Engineer: The target is a DUF465 domain-containing protein from an Acidobacteriota bacterium, possibly just one domain of it.

Target sequence: MAVDTESIEALFPKNGELRELSVEHHKLDERLEELTKRHFLSKPEQVEQTNLKKLKLKIKDRIESIVREHRSDTVASGE

Starting antibody Fv: VH: EVQLVESGGGLVQPGGSLRLSCAASGFTVSLYAMHWVRQAPGKGLEWVGALGIDGSEYYNSNLKSRFTISRDTSKNTVYLQMNSLRAEDTAVYYCARALSILLPLVFGYWGQGTLVTVSS VL: DIQMTQSPSSLSASVGDRVTITCRASESIDYGLSWYQQKPGKAPKLLIYNAKYLQSGVPSRFSGSGSGTDFTLTISSLQPEDFATYYCKQESGDSSTFGQGTKVEIK

What is the site like?

Analyst: It is helical, with charged side chains surrounding hydrophobic ones. All structures and binding outcomes here are computed, not measured. Numbering runs sequentially along each chain, not by an antibody scheme.

Engineer: The first variant changes heavy-chain Ser100 to Asn and Ile101 to His, in CDR-H3. Ser100 grazes target Glu24; Ile101 hydrogen-bonds to it through the backbone and packs against Glu24 and Ile59.

Analyst: Predicted affinity is far lower, and no reliable pose emerges. A polar ring may suit that partly hydrophobic spot poorly, though Asn100 could also be responsible.

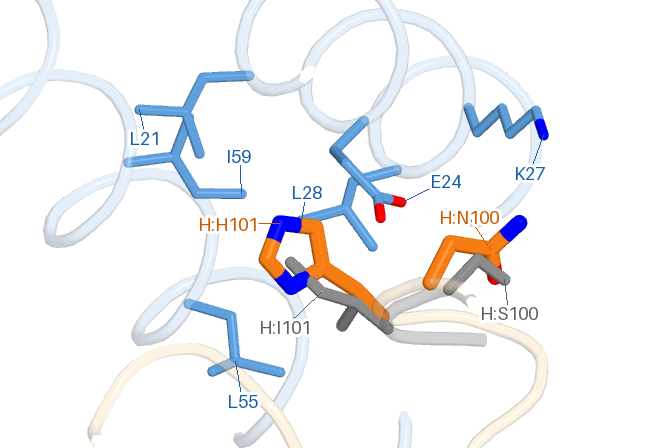
Heavy-chain Ile101 to His and Ser100 to Asn, overlaid on the earlier pose near target Glu24 and Ile59, with old side chains gray, new ones orange and target residues blue. Each close-up shows one of several predicted models, with close polar atoms joined by dashes; only those that persist from model to model count as bonds in the text.

Engineer: What about heavy-chain Tyr32 to Phe with Ser100 to Gly? Tyr32, in CDR-H1, hydrogen-bonds to target Glu20 and Glu24 and rests on the latter, which Ser100 brushes.

Analyst: Predicted binding is improved, so both changes carry forward. Phe32 packs against target Glu20, Gly100 still grazes Glu24, and heavy-chain Leu31 gains target Leu21. Nonpolar packing may outweigh the lost hydrogen bonds, but the changes aren't separated.

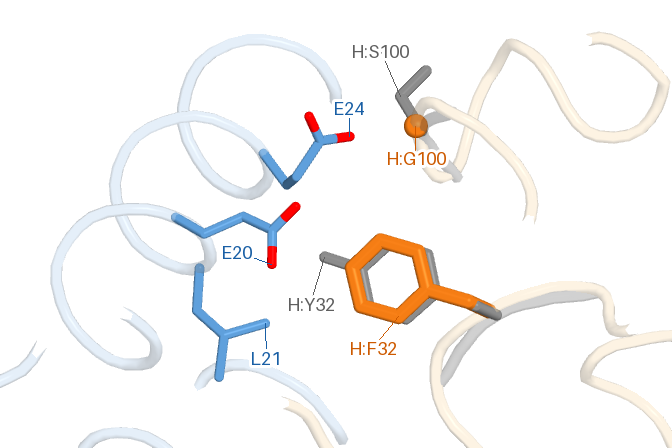
Heavy-chain Tyr32 to Phe and Ser100 to Gly, with target Glu20, Leu21 and Glu24.

Engineer: Next, heavy-chain Gly26 to Asn and Leu31 to Phe. Gly26 skims target Glu17; Leu31 lies against Leu21, Lys58 and Arg62.

Analyst: Predicted binding is essentially unchanged, and neither change is kept. Asn26 only skims target Glu17, while Phe31 adds Leu55 and Ile59. Heavy-chain Thr28 loses its hydrogen bond to target Arg62, perhaps cancelling that gain.

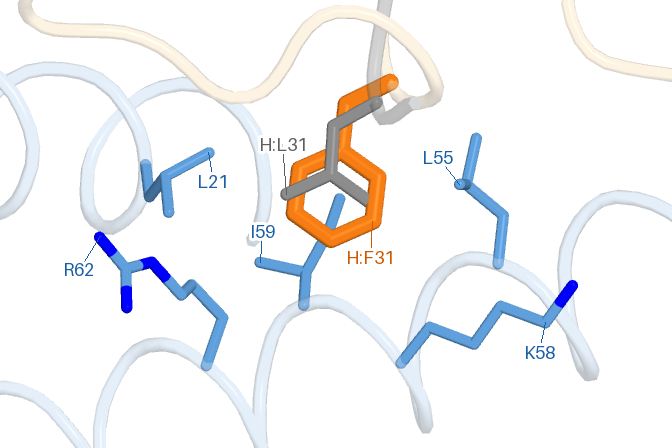
Heavy-chain Leu31 to Phe among target Leu21, Leu55, Lys58, Ile59 and Arg62.

Engineer: And heavy-chain Leu31 to Phe with Phe32 to Ile? Leu31 has those same three contacts, and Phe32 rests on target Glu20.

Analyst: This comes out far behind in the prediction. Ile32 has no lasting contact, Phe31 holds only target Lys58 and Arg62, and heavy-chain Ile101 loses target Ile59. Since Phe31 was tolerated before, losing the ring at 32 is the likelier cause.

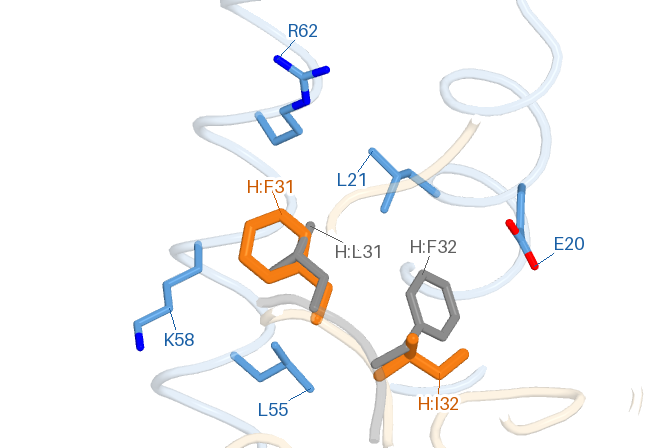
Heavy-chain Leu31 to Phe and Phe32 to Ile, near target Glu20, Leu21, Lys58 and Arg62.

Engineer: In CDR-H3, heavy-chain Leu102 packs against target Lys27 and Leu28, and Tyr109 just reaches Glu20. Suppose we change Leu102 to Ile and Tyr109 to His?

Analyst: That is expected to be a weaker binder. Ile102 keeps both partners, and His109 loses its faint contact. The contacts offer little explanation.

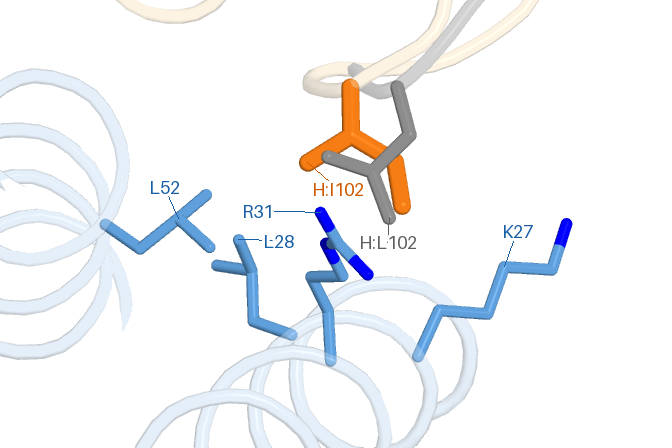
Heavy-chain Leu102 to Ile beside target Lys27, Leu28, Arg31 and Leu52.

Engineer: How about heavy-chain Phe32 to Tyr and Arg97 to Glu? Both meet target Glu20, Phe32 by packing and Arg97 through a salt bridge.

Analyst: Predicted binding is sharply reduced, with no dependable pose. Tyr32 was compatible with the starting pose, so suspicion falls on Glu97, which would replace attraction to target Glu20 with repulsion.

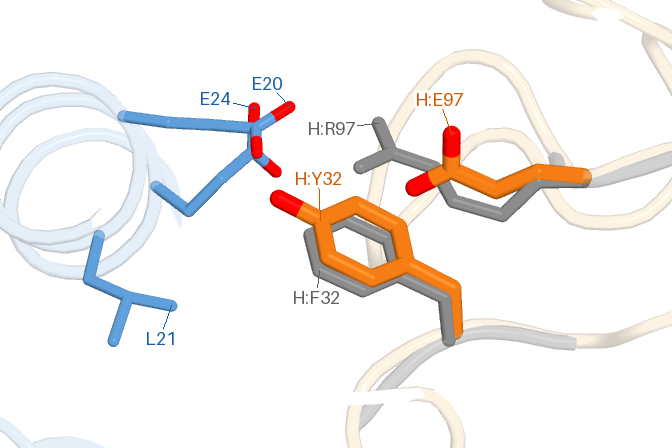
Heavy-chain Phe32 to Tyr and Arg97 to Glu, overlaid on the earlier pose near target Glu20 and Glu24.

Engineer: Now heavy-chain Phe27 to Tyr, Leu99 to Ala and Leu102 to Val. Phe27 brushes target Glu17 and Glu20, Leu99 brushes Glu20, and Leu102 sits against Lys27 and Leu28.

Analyst: Predicted affinity is much lower. Tyr27 keeps the light contacts, Ala99 makes no stable one, and Val102 merely grazes target Glu24. Valine may be too short to reach Lys27 and Leu28, although the other changes could contribute.

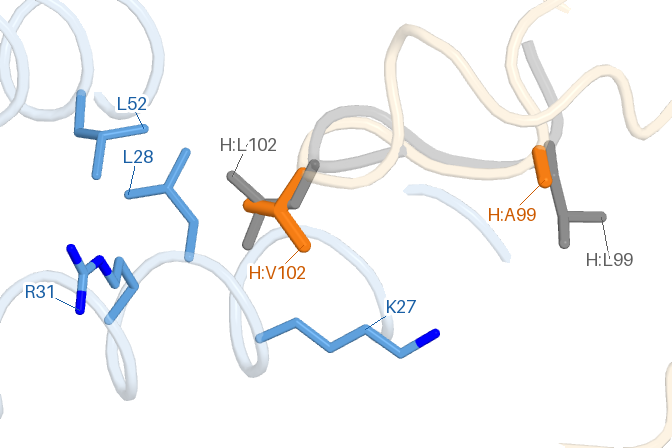
Heavy-chain Leu102 to Val and Leu99 to Ala, with target Lys27 and Leu28.

Engineer: Take heavy-chain Phe32 to Tyr with Leu99 to Glu. Phe32 packs against target Glu20, which Leu99 touches lightly.

Analyst: The variant falls far behind in the prediction and has no trustworthy pose. Another carboxylate near target Glu20 and Glu24 is plausibly repelled, though restoring Tyr32 may cost something too.

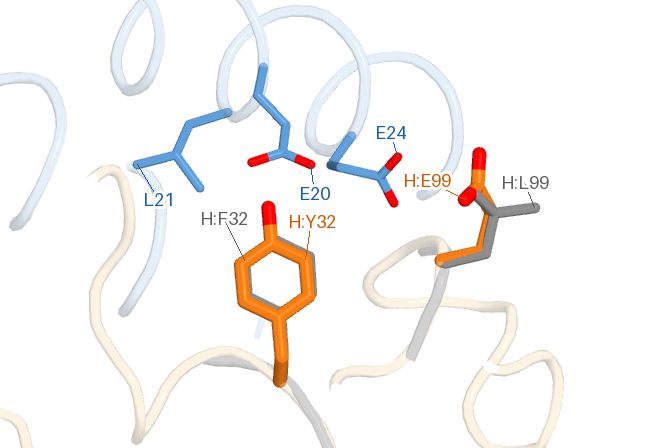
Heavy-chain Leu99 to Glu and Phe32 to Tyr, overlaid on the earlier pose by target Glu20 and Glu24.

Engineer: What of heavy-chain Asp54 to Leu and Leu105 to Asn, plus light-chain Glu91 to Asp? None of the old residues contacts the target consistently.

Analyst: This is expected to be a stronger binder and becomes the best design so far. Leu54, in CDR-H2, packs against target Asn51, Lys54 and Leu55, while the other two remain uninvolved. That added nonpolar contact is the likeliest reason, though it isn't isolated.

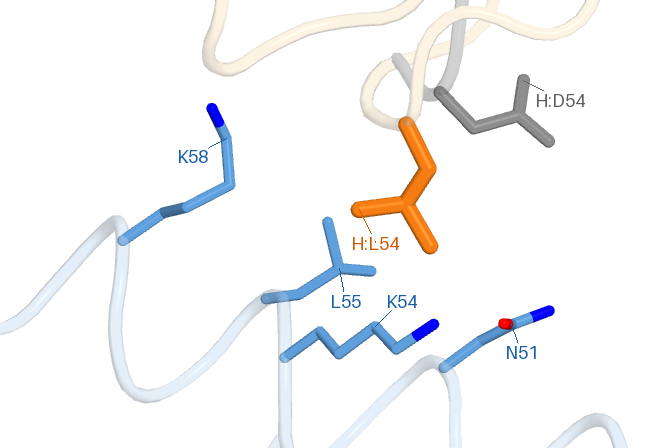
Heavy-chain Asp54 to Leu, with target Asn51, Lys54, Leu55 and Lys58.

Engineer: Then heavy-chain Ser30 to Asn, Ile101 to Tyr and Tyr109 to Ser. Ser30 grazes target Lys58, and Tyr109 grazes Glu20. Ile101 has its backbone bond to Glu24 and packs against Glu24, Leu28 and Ile59.

Analyst: Predicted binding is greatly reduced. The antibody adopts a different pose, with Tyr101 on target His25 and no persistent contact from Asn30 or Ser109. As with histidine, a ring at 101 may not fit the original site.

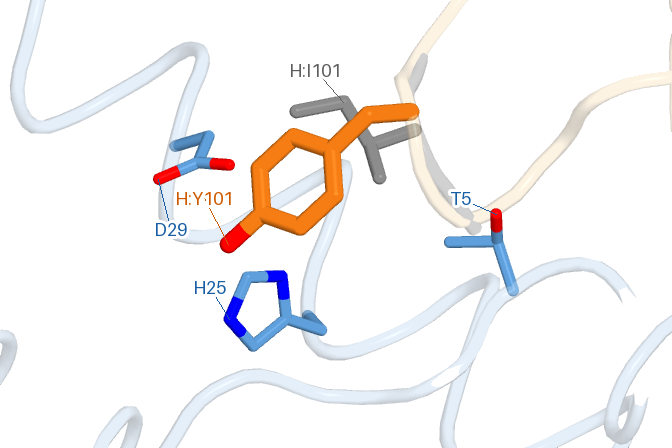
Heavy-chain Ile101 to Tyr near target Thr5, His25 and Asp29, with the earlier binder overlaid on the variant's pose.

Engineer: Consider heavy-chain Phe32 to Lys and Gly100 to Tyr. Phe32 now rests on target Glu20 and Leu21, and Gly100 skims Glu24.

Analyst: Predicted affinity is lower. The pose shifts, neither new residue holds a contact, and heavy-chain Leu31 loses target Leu21. A positive charge apparently cannot replace the ring's packing, or Tyr100 may crowd the loop.

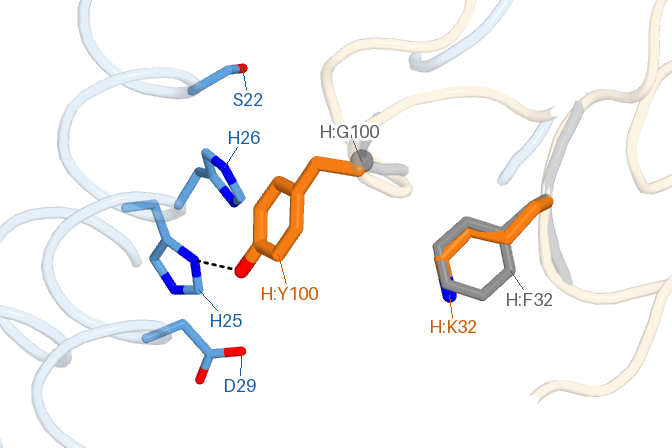
Heavy-chain Phe32 to Lys and Gly100 to Tyr near target Ser22, His25 and His26, with the earlier binder overlaid on the variant's pose.

Engineer: And heavy-chain Ile53 to Tyr with Leu102 to Gln? Ile53 contacts target Leu55; Leu102 contacts Lys27 and Leu28.

Analyst: It comes out behind in the prediction. Tyr53 keeps target Leu55, which heavy-chain Ile101 gains and Leu54 loses. Tyr53 and heavy-chain Ser30 both add backbone hydrogen bonds to target Lys58. Gln102 retains only target Leu28, so poorer nonpolar packing there may outweigh the additions.

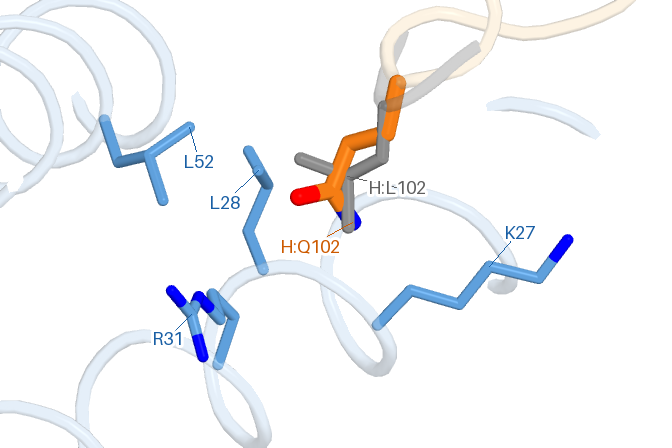
Heavy-chain Leu102 to Gln beside target Lys27, Leu28, Arg31 and Leu52.

Engineer: In CDR-H1, what about heavy-chain Phe27 to Leu and Thr28 to Ser? Phe27 brushes target Glu17 and Glu20. Thr28 hydrogen-bonds to Arg62 and, through both backbone and side chain, to Glu17.

Analyst: Predicted binding is reduced. Both new residues only graze target Glu17, and the hydrogen bonds disappear. Serine keeps a hydroxyl, so threonine's methyl or the neighboring ring may be what positions it.

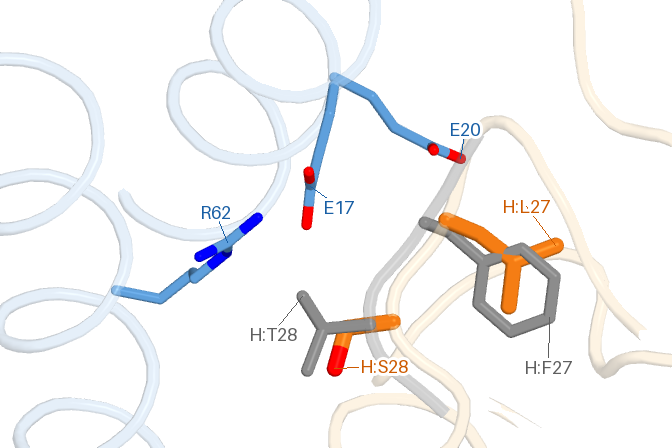
Heavy-chain Thr28 to Ser and Phe27 to Leu, with target Glu17, Glu20 and Arg62.

Engineer: Now heavy-chain Ile101 to Val and light-chain Gly93 to Ser. Ile101 bonds to target Glu24 through its backbone and packs against Glu24, Leu28 and Ile59; Gly93 has no regular contact.

Analyst: The prediction puts this ahead, and both changes stay. Val101 keeps all those contacts and adds target Leu55, which heavy-chain Leu54 gives up. Heavy-chain Leu102 gains target Leu52. The smaller side chain may seat the loop more snugly, though an indirect effect from Ser93, still without contact, is possible.

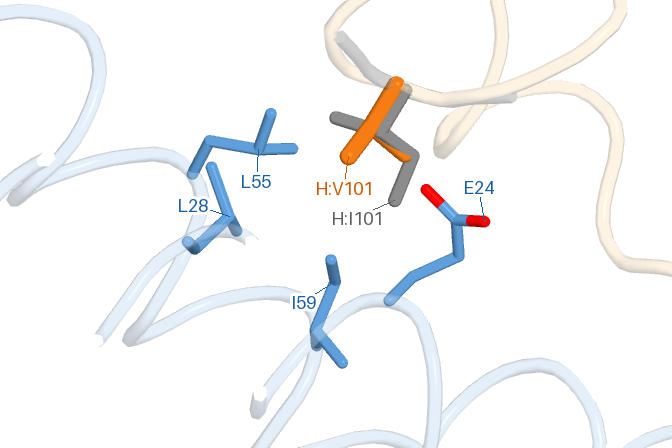
Heavy-chain Ile101 to Val among target Glu24, Leu28, Leu55 and Ile59.

Engineer: What follows from heavy-chain Phe32 to Leu and Tyr109 to Val? Phe32 lies on target Glu20 and Leu21, and Tyr109 skims Glu20.

Analyst: A weaker binder is expected. Leu32 hardly reaches target Glu20, and Val109 has no sustained contact. Leucine probably covers this surface less well than a flat ring, though losing Tyr109 may matter too.

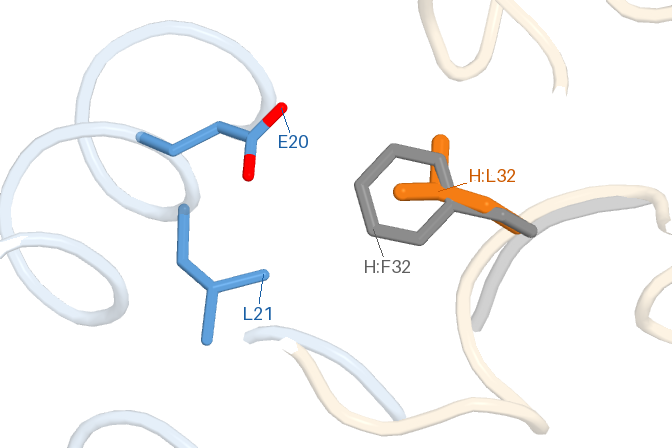
Heavy-chain Phe32 to Leu, with target Glu20 and Leu21.

Engineer: And heavy-chain Ser56 to Asp with light-chain Tyr53 to Thr? Neither old residue engages the target steadily.

Analyst: Predicted affinity is about level, so the best design so far stands. The replacements stay out of contact, which probably explains it, even though heavy-chain Ile53 gains target Lys58 and heavy-chain Leu54 regains target Leu55.

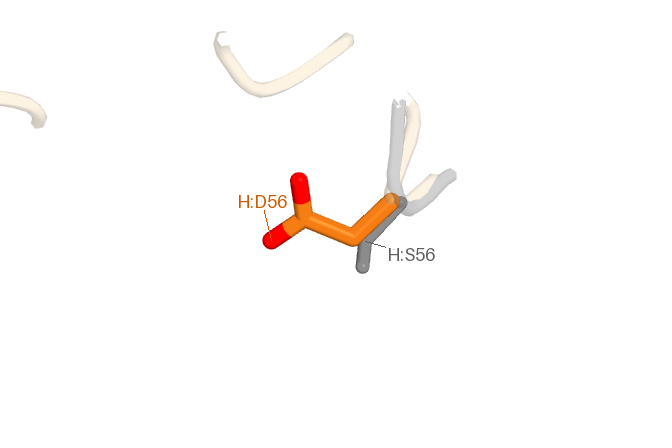
Heavy-chain Ser56 to Asp, with no target residue near enough to draw.

Engineer: How about heavy-chain Phe32 to Leu with Leu54 to Gly? Phe32 packs against target Glu20 and Leu21, and Leu54 against Asn51 and Lys54.

Analyst: Predicted affinity is far lower. In a different pose, Leu32 holds no contact and Gly54 just brushes target Glu6. Weakening two separate packing points probably unsettles the original arrangement.

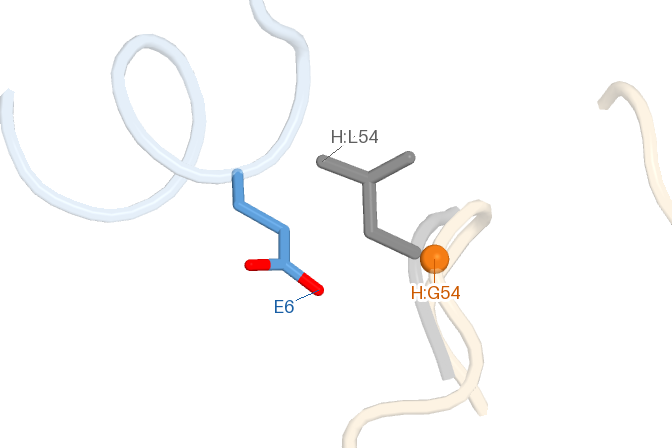
Heavy-chain Leu54 to Gly near target Glu6, with the earlier binder overlaid on the variant's pose.

Engineer: Which design is best overall?

Analyst: The one with heavy-chain Phe32, Leu54, Gly100, Val101 and Asn105, plus light-chain Asp91 and Ser93. It is expected to be a much stronger binder than the start, with moderate confidence in the modelled interface.

Final sequence: VH: EVQLVESGGGLVQPGGSLRLSCAASGFTVSLFAMHWVRQAPGKGLEWVGALGILGSEYYNSNLKSRFTISRDTSKNTVYLQMNSLRAEDTAVYYCARALGVLLPNVFGYWGQGTLVTVSS VL: DIQMTQSPSSLSASVGDRVTITCRASESIDYGLSWYQQKPGKAPKLLIYNAKYLQSGVPSRFSGSGSGTDFTLTISSLQPEDFATYYCKQDSSDSSTFGQGTKVEIK

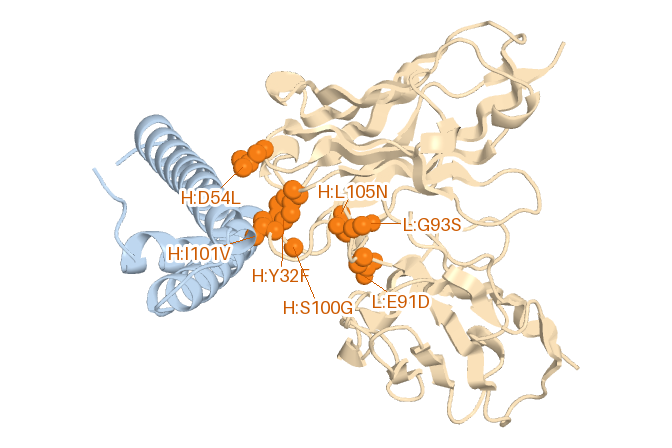
The final complex, with the target pale blue, the binder pale orange and side chains that differ from the start as orange spheres.

Engineer: So what does this target want?

Analyst: The predictions favor nonpolar heavy-chain packing flanked by polar anchors. Heavy-chain Val101, compact and branched, sits among target Leu28, Leu55 and Ile59 while its backbone bonds to Glu24. Heavy-chain Leu102 covers target Lys27, Leu28 and Leu52, and heavy-chain Phe32 lays a ring on target Glu20 and Leu21. Heavy-chain positions 31, 53 and 54 suit aliphatic side chains against the stretch from target Asn51 to Arg62, with Phe tolerated at 31. The anchors are heavy-chain Thr28, bonding to target Glu17 and Arg62, and heavy-chain Arg97, pairing with target Glu20.

Most changes came in groups, so individual blame is uncertain. Still, in the heavy chain the predictions favor avoiding acids at 97 and 99, rings at 101, nonaromatic residues at 32, and shorter or polar replacements for Leu102.